# Editing a nanobody against a Crp/Fnr family regulator

The nanobody covers a surface of loops and strands on a Crp/Fnr family transcriptional regulator from Bacteroidota. Phenylalanine and tyrosine rings lie there among acidic and basic side chains. All structures and binding outcomes described here are computed, and none has been measured in an assay.

Target sequence: MNEKSNLWFFEEVDLFNVLCPHKTAGLQDKHEFTTYKKNEFIYFADEQAKYIYMIAEGRVKIGHYSDDGKEIVKAILGAGEIFGELALTGEERRADFAQAMDDNTNVCPVSIDEMRGLMADNKELSFKIYKLIGLRIRKLERKVESLVFKDARTRVIEFLKDAAAWKGKKVGFETMIPTKLTHKDIANLTGTSRQTVTTILNELKEANLINFDRRKILIRDLEQLK

Starting nanobody: QVQLVESGGRLVQTGGSLRLSCAASGDTSSILWMGWFRQAPGKEREFVAAITWSTGKTYYADSVAGRFTISRDNAKNTVALQMNSLKPEDTAIYYCAASVQYSNRPPRYYWGQGTQVTVSS

In silico complex, binder last:
């Protein structure tokens, strides 16, 4: 997956400048951003959904708490990405929280009223927002298809290939993925159990297709990983 | 501006109970939620519990669910954290936090100074 594929629809429109209309006329005016420390909430469950946010710097976790208090992580978003957008489609109260994952997480808030005004005055902006929503729907459809039609081994292998495309580093003919994800994290991301992930990774290692330790996964030959 | 003042932290034995309190003062008319975070030595600050102003719904981190109870005194703009069945792992500085949303602005986040809870074996 190309690191910019989610945003290519907006390559000719600087969404940062459009969504952050108070961008500085000079270098000193940076007060349009709201800065968060690690673990601070940008918004929390049951708050009124009045703002959309674009991430200028840092990472933001989107999640919610289940009825028994467990944290469920739905997404981790980085610079250039938008969150809180369900407020445009009728969400009155947040179902999820948004939480900063890094110190100096900078976001640009845009009120729903401002966003509606910008979209009413600019048909090209409206069209690009609709395309963004369409892209997210298509990605959701592909994830549902993967869960319905692909077995756990295939989903884990596809996870490894996607990680290699996103963060992989070439080491000779091999590809190294630096990762801090546990086998449980991989299980949650691929819709299976920790035990199943452990079994699959060990099978791939025994077949000399990968190697791994607690901090990295090495893919021997990306083309042969099946 | 909102100021948060915690109280109630102290040394307690494993299995014991402790009640923390946090009072909000200043411009408190627009509080969205109040809650508690904690930071143990050498660890990052983590969420503990929260209560929302709009619905009164409570939220707990998995590590404290069933042992801690958050409550609110509406007349005094205070929240309390009743901590039961305390464990040495609960040793931390506990911070009160509030989210406040003023008109035409995104929510802003306020912190208290923290109160030390120490659980000895």
């Amino acid at each position: 997956m190309n690191e910019k594929s989610n945003l290519w629809f907006f390559e000719e429109v600087d969404l940062f400048n459009v969504l952050c209309p108070h961008k500085t006329a000079g270098l000193q005016d940076k007060h349009e951003f709201t800065t968060y420390k690690k673990n601070e909430f940008i918004y929390f469950a049951d708050e009124q959904a009045k703002y959309i946010y674009m991430i200028a710097e840092g990472r933001v976790k989107i999640g919610h708490y289940s009825d028994d208090g467990k944290e469920i992580v739905k997404a981790i978003l980085g610079a250039g990405e938008i969150f809180g957008e369900l407020a445009l489609t009728g969400e009155e109260r947040r179902a999820d929280f948004a939480q900063a994952m890094d110190d100096n997480t900078n976001v640009c808030p845009v009120s729903i009223d401002e966003m509606r005004g910008l979209m009413a005055d600019n048909k090209e902006l409206s069209f690009k927002i609709y395309k963004l929503i369409g892209l997210r729907i298509r990605k959701l459809e592909r994830k549902v298809e993967s869960l319905v039609f692909k077995d756990a081994r295939t989903r884990v292998i596809e996870f490894l290939k996607d990680a290699a495309a996103w963060k992989g580093k070439k080491v000779g003919f091999e590809t190294m993925i630096p990762t801090k994800l546990t086998h449980k994290d991989i299980a949650n991301l691929t819709g299976t159990s920790r035990q199943t992930v452990t079994t699959i990774l060990n099978e791939l290692k025994e077949a000399n297709l990968i190697n791994f330790d607690r901090r990295k996964i090495l893919i021997r030959d990306l083309e042969q990983l099946k | 501006q909102v100021q948060l003042v915690e109280s109630g932290g102290r040394l307690v034995q494993t299995g014991g109970s402790l009640r923390l309190s946090c009072a909000a003062s200043g411009d408190t008319s627009s509080i969205l939620w109040m809650g508690w975070f904690r930071q143990a030595p050498g660890k990052e600050r983590e969420f503990v519990a929260a209560i929302t102003w709009s619905t009164g719904k409570t939220y707990y981190a998995d590590s404290v669910a069933g042992r801690f109870t958050i409550s609110r005194d509406n007349a005094k703009n205070t929240v309390a954290l009743q901590m039961n069945s305390l464990k040495p792992e609960d040793t931390a500085i506990y911070y009160c936090a509030a989210s406040v949303q003023y008109s035409n602005r995104p929510p802003r986040y306020y912190w208290g100074q923290g109160t030390q809870v120490t659980v000895s074996s």

Numbering runs sequentially along each chain, not by an antibody scheme, and every edit is in the binder.

At the start, binder F37, F47, W33, A50 and Y59 between them cover target F41 and F44. Of the binder's variable loops, CDR1 meets target E47, CDR2 lies over target D46, and CDR3 reaches target Y51 and E40.

## CDR3 and CDR2 along the target's E40–E47 stretch

Trial 1 is P107V+Y109E, both in CDR3. Binder P107 grazes target Y36, E47 and Y53, while binder Y109 rests against target E40 and F41. Predicted affinity falls sharply, and the starting sequence remains the working design. The variant has no reliable placement on the target. A glutamate near target E40 may be repelled, and removing a proline may loosen the loop, but the pair does not separate these effects.

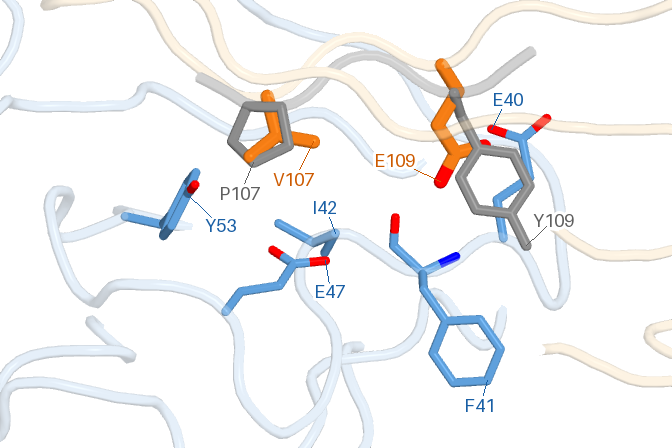
Y109E and P107V beside target E40, F41, I42, E47 and Y53, with old side chains gray, new ones orange and target residues blue. Dashes in these pictures mark polar contacts in a single prediction; the description keeps to bonds found in a majority of the models.

Trial 2 is T52M, at a CDR2 threonine that touches target D46. The edit is predicted to be beneficial and enters the working design. Methionine keeps that contact and also reaches target F44. Target D46 loses its hydrogen bond to binder T55 and gains a salt bridge to binder K57. The longer nonpolar side chain probably helps by filling more of the space over this target loop.

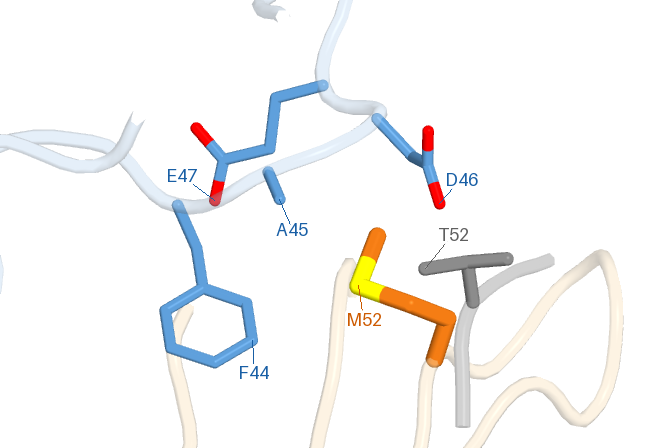
T52M beside target F44, A45, D46 and E47.

Trial 3 combines L32A+Y59M+S99R+P107L. Binder L32 contacts target E47, which binder S99 only brushes. Binder Y59 covers target F44, A45 and Y65 and hydrogen-bonds to target D46, and the backbone of binder P107 bonds to target Y36. The result is a large predicted loss, and none of the edits is kept. No dependable complex emerges. Trimming the leucine and removing the tyrosine ring could both cost packing, though any of the four edits may be responsible.

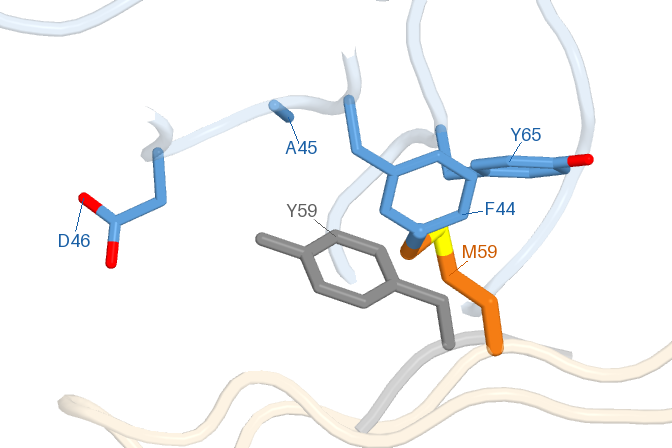
Y59M with target F44, A45, D46 and Y65.

Trial 4 tests Y109R alone. The tyrosine lies against target E40 and F41 and hydrogen-bonds to the latter's backbone. The edit is predicted to be neutral and is not carried forward. Arginine preserves the contacts with target F41 and forms a salt bridge to target E47, which binder S99 and P107 also engage more closely. However, binder W33 leaves target F41, binder K57 loses its salt bridge, and binder R105 loses a backbone bond to target Y51. These gains and losses plausibly cancel.

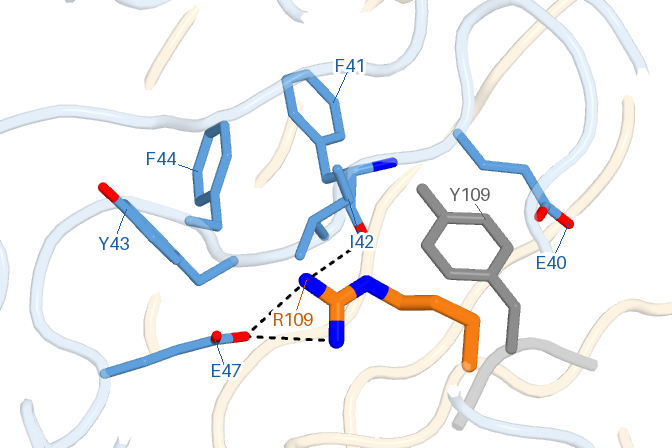
Y109R among target E40, F41, I42, Y43, F44 and E47.

Trial 5 is A50V+P106I+P107L+Y109R. Binder A50 sits against target F44, and binder P106 against target Y51 and P109. Binder P107 and Y109 meet target Y36, E40 and F41 as before. The variant is expected to be a much weaker binder and is dropped. Its position on the target is too uncertain to show contacts. Since Y109R alone is neutral, suspicion falls on the other edits: valine may crowd target F44, and replacing consecutive prolines may cost CDR3 its shape.

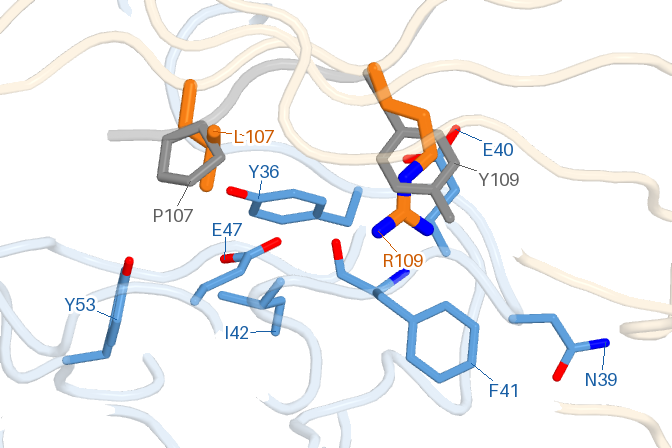
Y109R and P107L, laid onto the earlier design's pose, near target Y36, E40, F41, E47 and Y53.

Trial 6, M52I, replaces the methionine touching target F44 and D46. Predicted affinity is essentially unchanged, so methionine stays. Isoleucine contacts the same residues, which suggests that a branched aliphatic side chain fills this space about as well as an unbranched one.

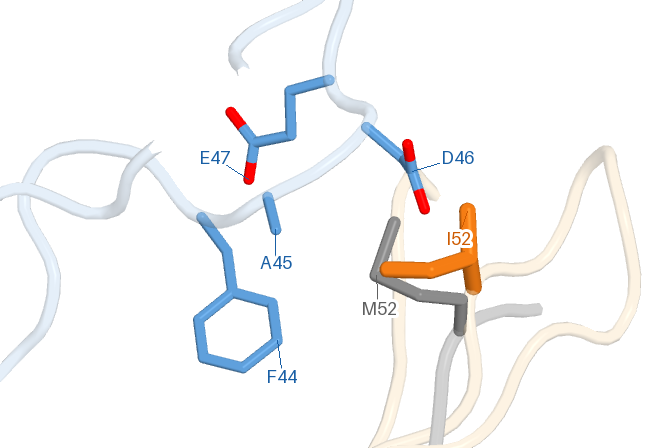
M52I next to target F44, A45, D46 and E47.

## The contacts around target E47 and Y51

Trial 7 is W33I+R105F. In CDR1, W33 lies against target F41 and F44 and hydrogen-bonds to target E47. In CDR3, R105 makes a backbone hydrogen bond with target Y51. The pair underperforms badly in silico and is set aside, with no trustworthy pose to inspect. Isoleucine has neither the breadth of the indole ring nor its NH donor, which could explain the loss, although R105F may contribute.

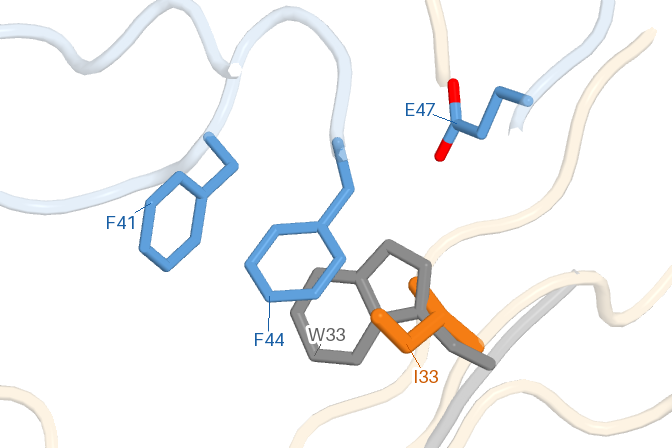
W33I, superimposed on the earlier design's pose, with target F41, F44 and E47.

Trial 8, S99L+R105K, changes the serine at the fringe of target E47 and the arginine whose backbone bonds to target Y51. Predicted affinity falls steeply, and the working design stands. Lysine retains the backbone bond, while leucine only skims target I42 and E47. Binder M52 gains contact with target E47, but binder W33 loses target F41 and binder N104 loses its backbone bond to target Y51. These modest shifts do not readily explain so large a loss.

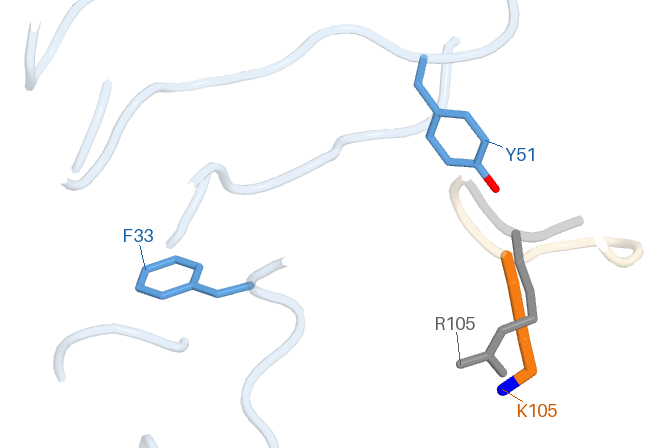
R105K with target F33 and Y51.

Trial 9 is L32R+A50T+M52H+R105Y. The old residues touch, in that order, target E47, target F44, target F44 and D46, and target Y51. The set is predicted to be strongly deleterious and is discarded. No binding mode can be assigned with confidence. Three nonpolar side chains become polar or charged together, which may spoil the packing around target F44 even with acidic partners nearby.

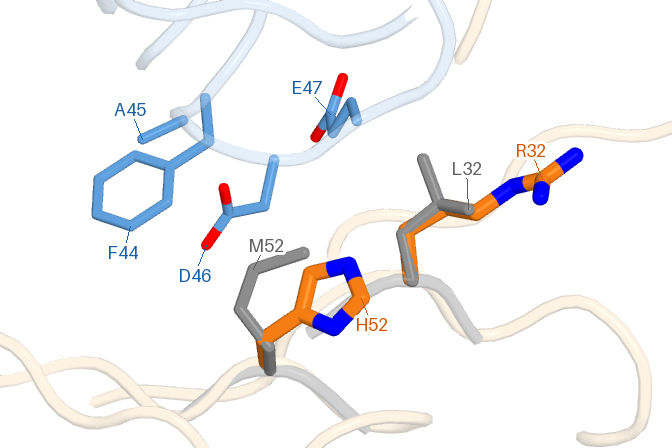
M52H and L32R, placed on the earlier design's pose, beside target F44, A45, D46 and E47.

Trial 10, W33E+R105Q, replaces the tryptophan spanning target F41, F44 and E47, along with the arginine at target Y51. A large predicted loss follows, and neither edit is retained. Again the complex is too uncertain to interpret. Glutamate would strip cover from the target's rings and bring a negative charge toward target E47, a likely penalty that cannot be separated from the effect of R105Q.

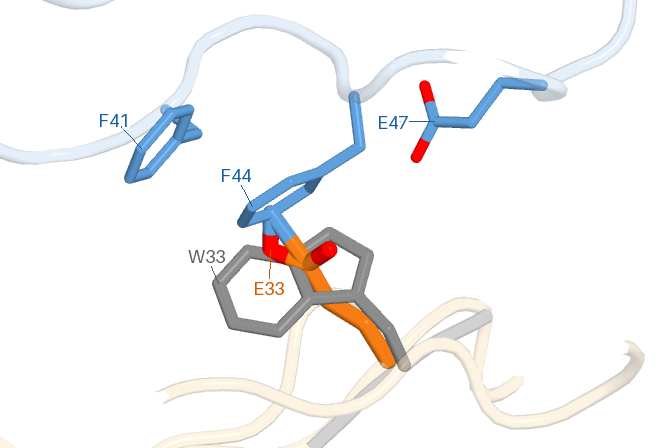
W33E near target F41, F44 and E47.

Trial 11 is Q101E+N104G, in CDR3. Binder Q101 makes glancing contact with target Y51, and binder N104 has a backbone hydrogen bond to it. Predicted affinity rises, and both edits join the working design. The glutamate lies against target K50 and forms a salt bridge with it, while the glycine gives up the backbone bond. Binder M52 now reaches target E47, and target D46 regains its bond to binder T55 while losing those to binder K57 and Y59. The new charge pair is the likeliest source of the gain, though glycine may also ease the loop's turn.

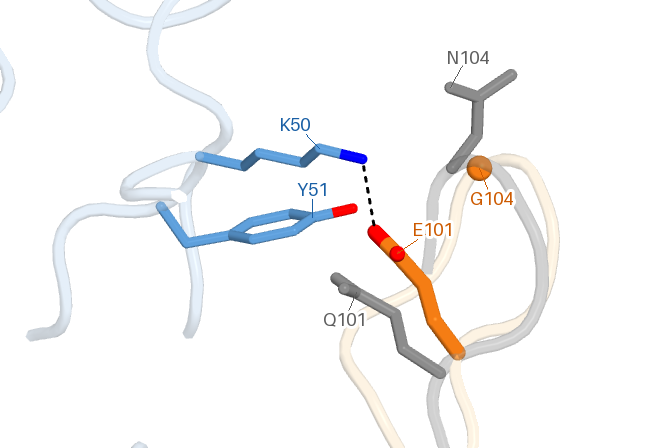
Q101E and N104G beside target K50 and Y51.

## The surface around target F41 and F44

Trial 12 is L32I+Y102L+R108K+Y109T. Binder L32 touches target E47 and binder Y109 engages target E40 and F41, whereas binder Y102 and R108 have no consistent partner on the target. The variant outperforms the working design in silico, and all four edits carry forward. Isoleucine keeps the contact with target E47, threonine only grazes the tyrosine's former partners, and binder P106 gains target Y53. Lost are the binder W33 contact with target F41, the binder E44 salt bridge to target K38, and the binder W111 hydrogen bond to target E40. CDR3 may seat better, but the contacts do not clearly account for the gain.

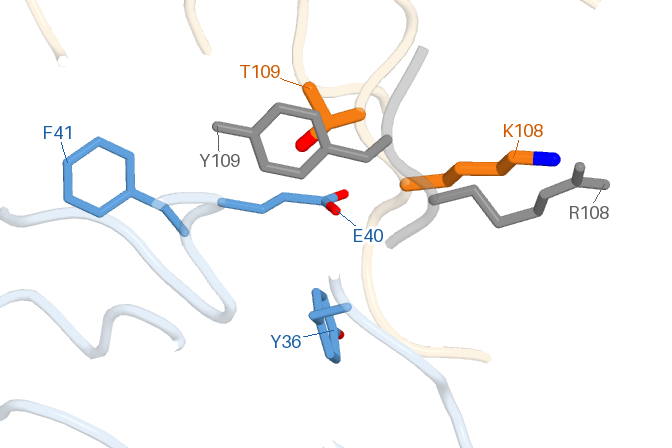
Y109T and R108K with target Y36, E40 and F41.

Trial 13 is Y59K, at the CDR2 tyrosine now resting on target F44 and A45. This variant is expected to be a far weaker binder, so tyrosine stays. Lysine still touches target F44 and hydrogen-bonds to the backbone of target Y65, but leaves target A45. Binder W33 regains target F41, and binder E44 recovers its salt bridge. The added contacts apparently cannot make up for putting a flexible, charged chain in place of a flat ring on this nonpolar patch.

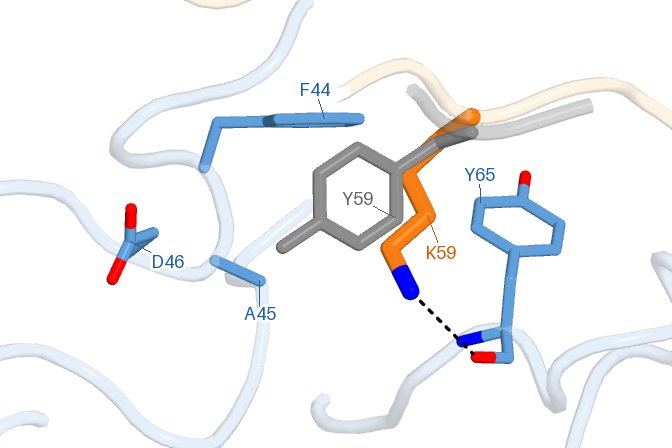
Y59K beside target F44, A45, D46 and Y65.

Trial 14, Y59R+P106K, alters the same tyrosine over target F44 and A45, plus the proline nestled against target Y51, Y53 and P109. Together they are predicted to be highly deleterious and are not adopted. No well-defined complex results. Both edits put positive charge where rings meet largely nonpolar surface, and burying those charges is probably costly.

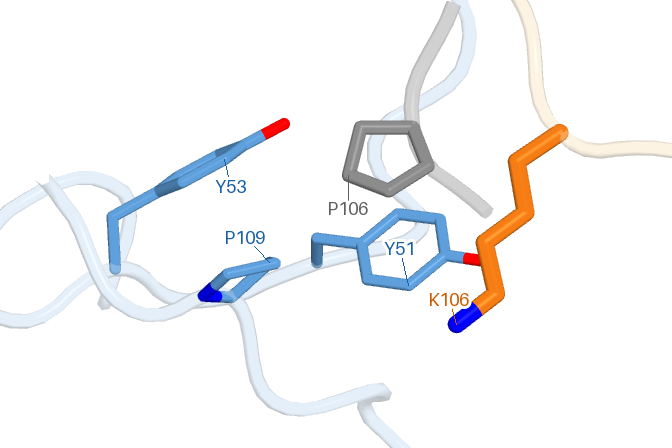
P106K, overlaid on the earlier design's pose, with target Y51, Y53 and P109.

Trial 15 is Y59F+E101D. The tyrosine covers target F44 and A45, and the glutamate pairs with target K50. Predicted affinity holds about level, leaving the working design unchanged. Phenylalanine makes the same contacts, and aspartate keeps the salt bridge. This suggests that the ring matters more than the hydroxyl at binder position 59, and the charge more than the length at 101.

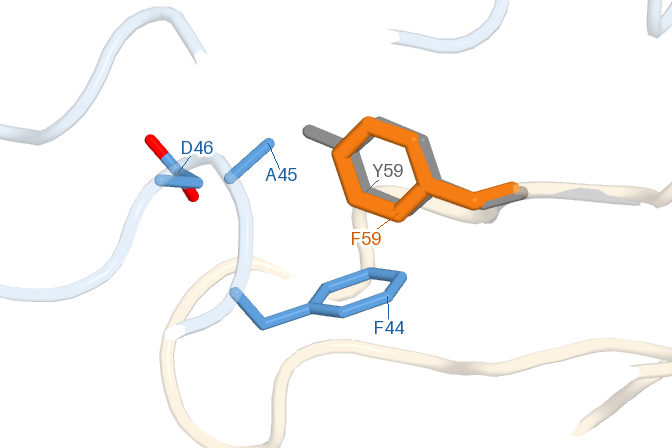
Y59F with target F44, A45 and D46.

## The interface as a whole

The best design is that of trial 12, carrying L32I+T52M+Q101E+Y102L+N104G+R108K+Y109T. It is expected to be a much stronger binder than the start, and its interface is modelled with moderate confidence.

Final nanobody: QVQLVESGGRLVQTGGSLRLSCAASGDTSSIIWMGWFRQAPGKEREFVAAIMWSTGKTYYADSVAGRFTISRDNAKNTVALQMNSLKPEDTAIYYCAASVELSGRPPKTYWGQGTQVTVSS

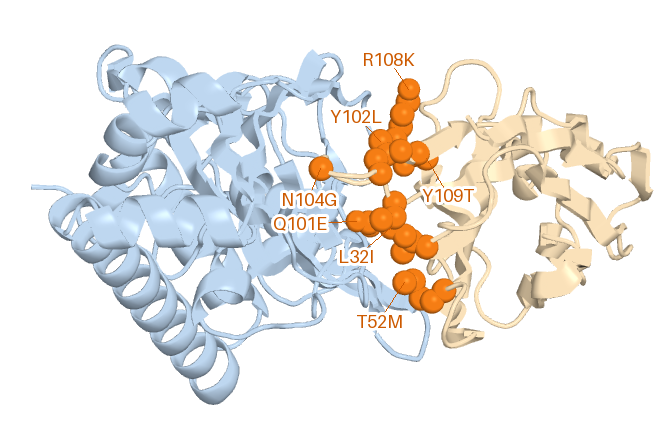
The final complex, with the target pale blue, the binder pale orange and side chains that differ from the start as orange spheres.

The predictions favor aromatic and nonpolar cover around target F44. The clearest evidence is for a ring at binder position 59 and methionine or isoleucine at 52. Binder W33, which also bonds to target E47, and the small A50 appear worth keeping, although they are only changed alongside other edits. Framework F37 and F47 cover target F41 in both the starting and final designs but go untested.

In CDR3, the predictions favor an acid at 101 facing target K50, tested only with glycine at 104. They also favor retaining binder R105, P106 and P107 near the target's tyrosines: every variant altering them shows a large predicted loss, though none isolates one residue. Binder position 109 is more permissive, accepting arginine or threonine, and 32 accepts leucine or isoleucine.

The changes to avoid are those that put charge at binder positions 33, 59 or 106, or remove the CDR3 prolines. On this surface, a new hydrogen bond or salt bridge does not guarantee a predicted gain, especially when it displaces existing packing.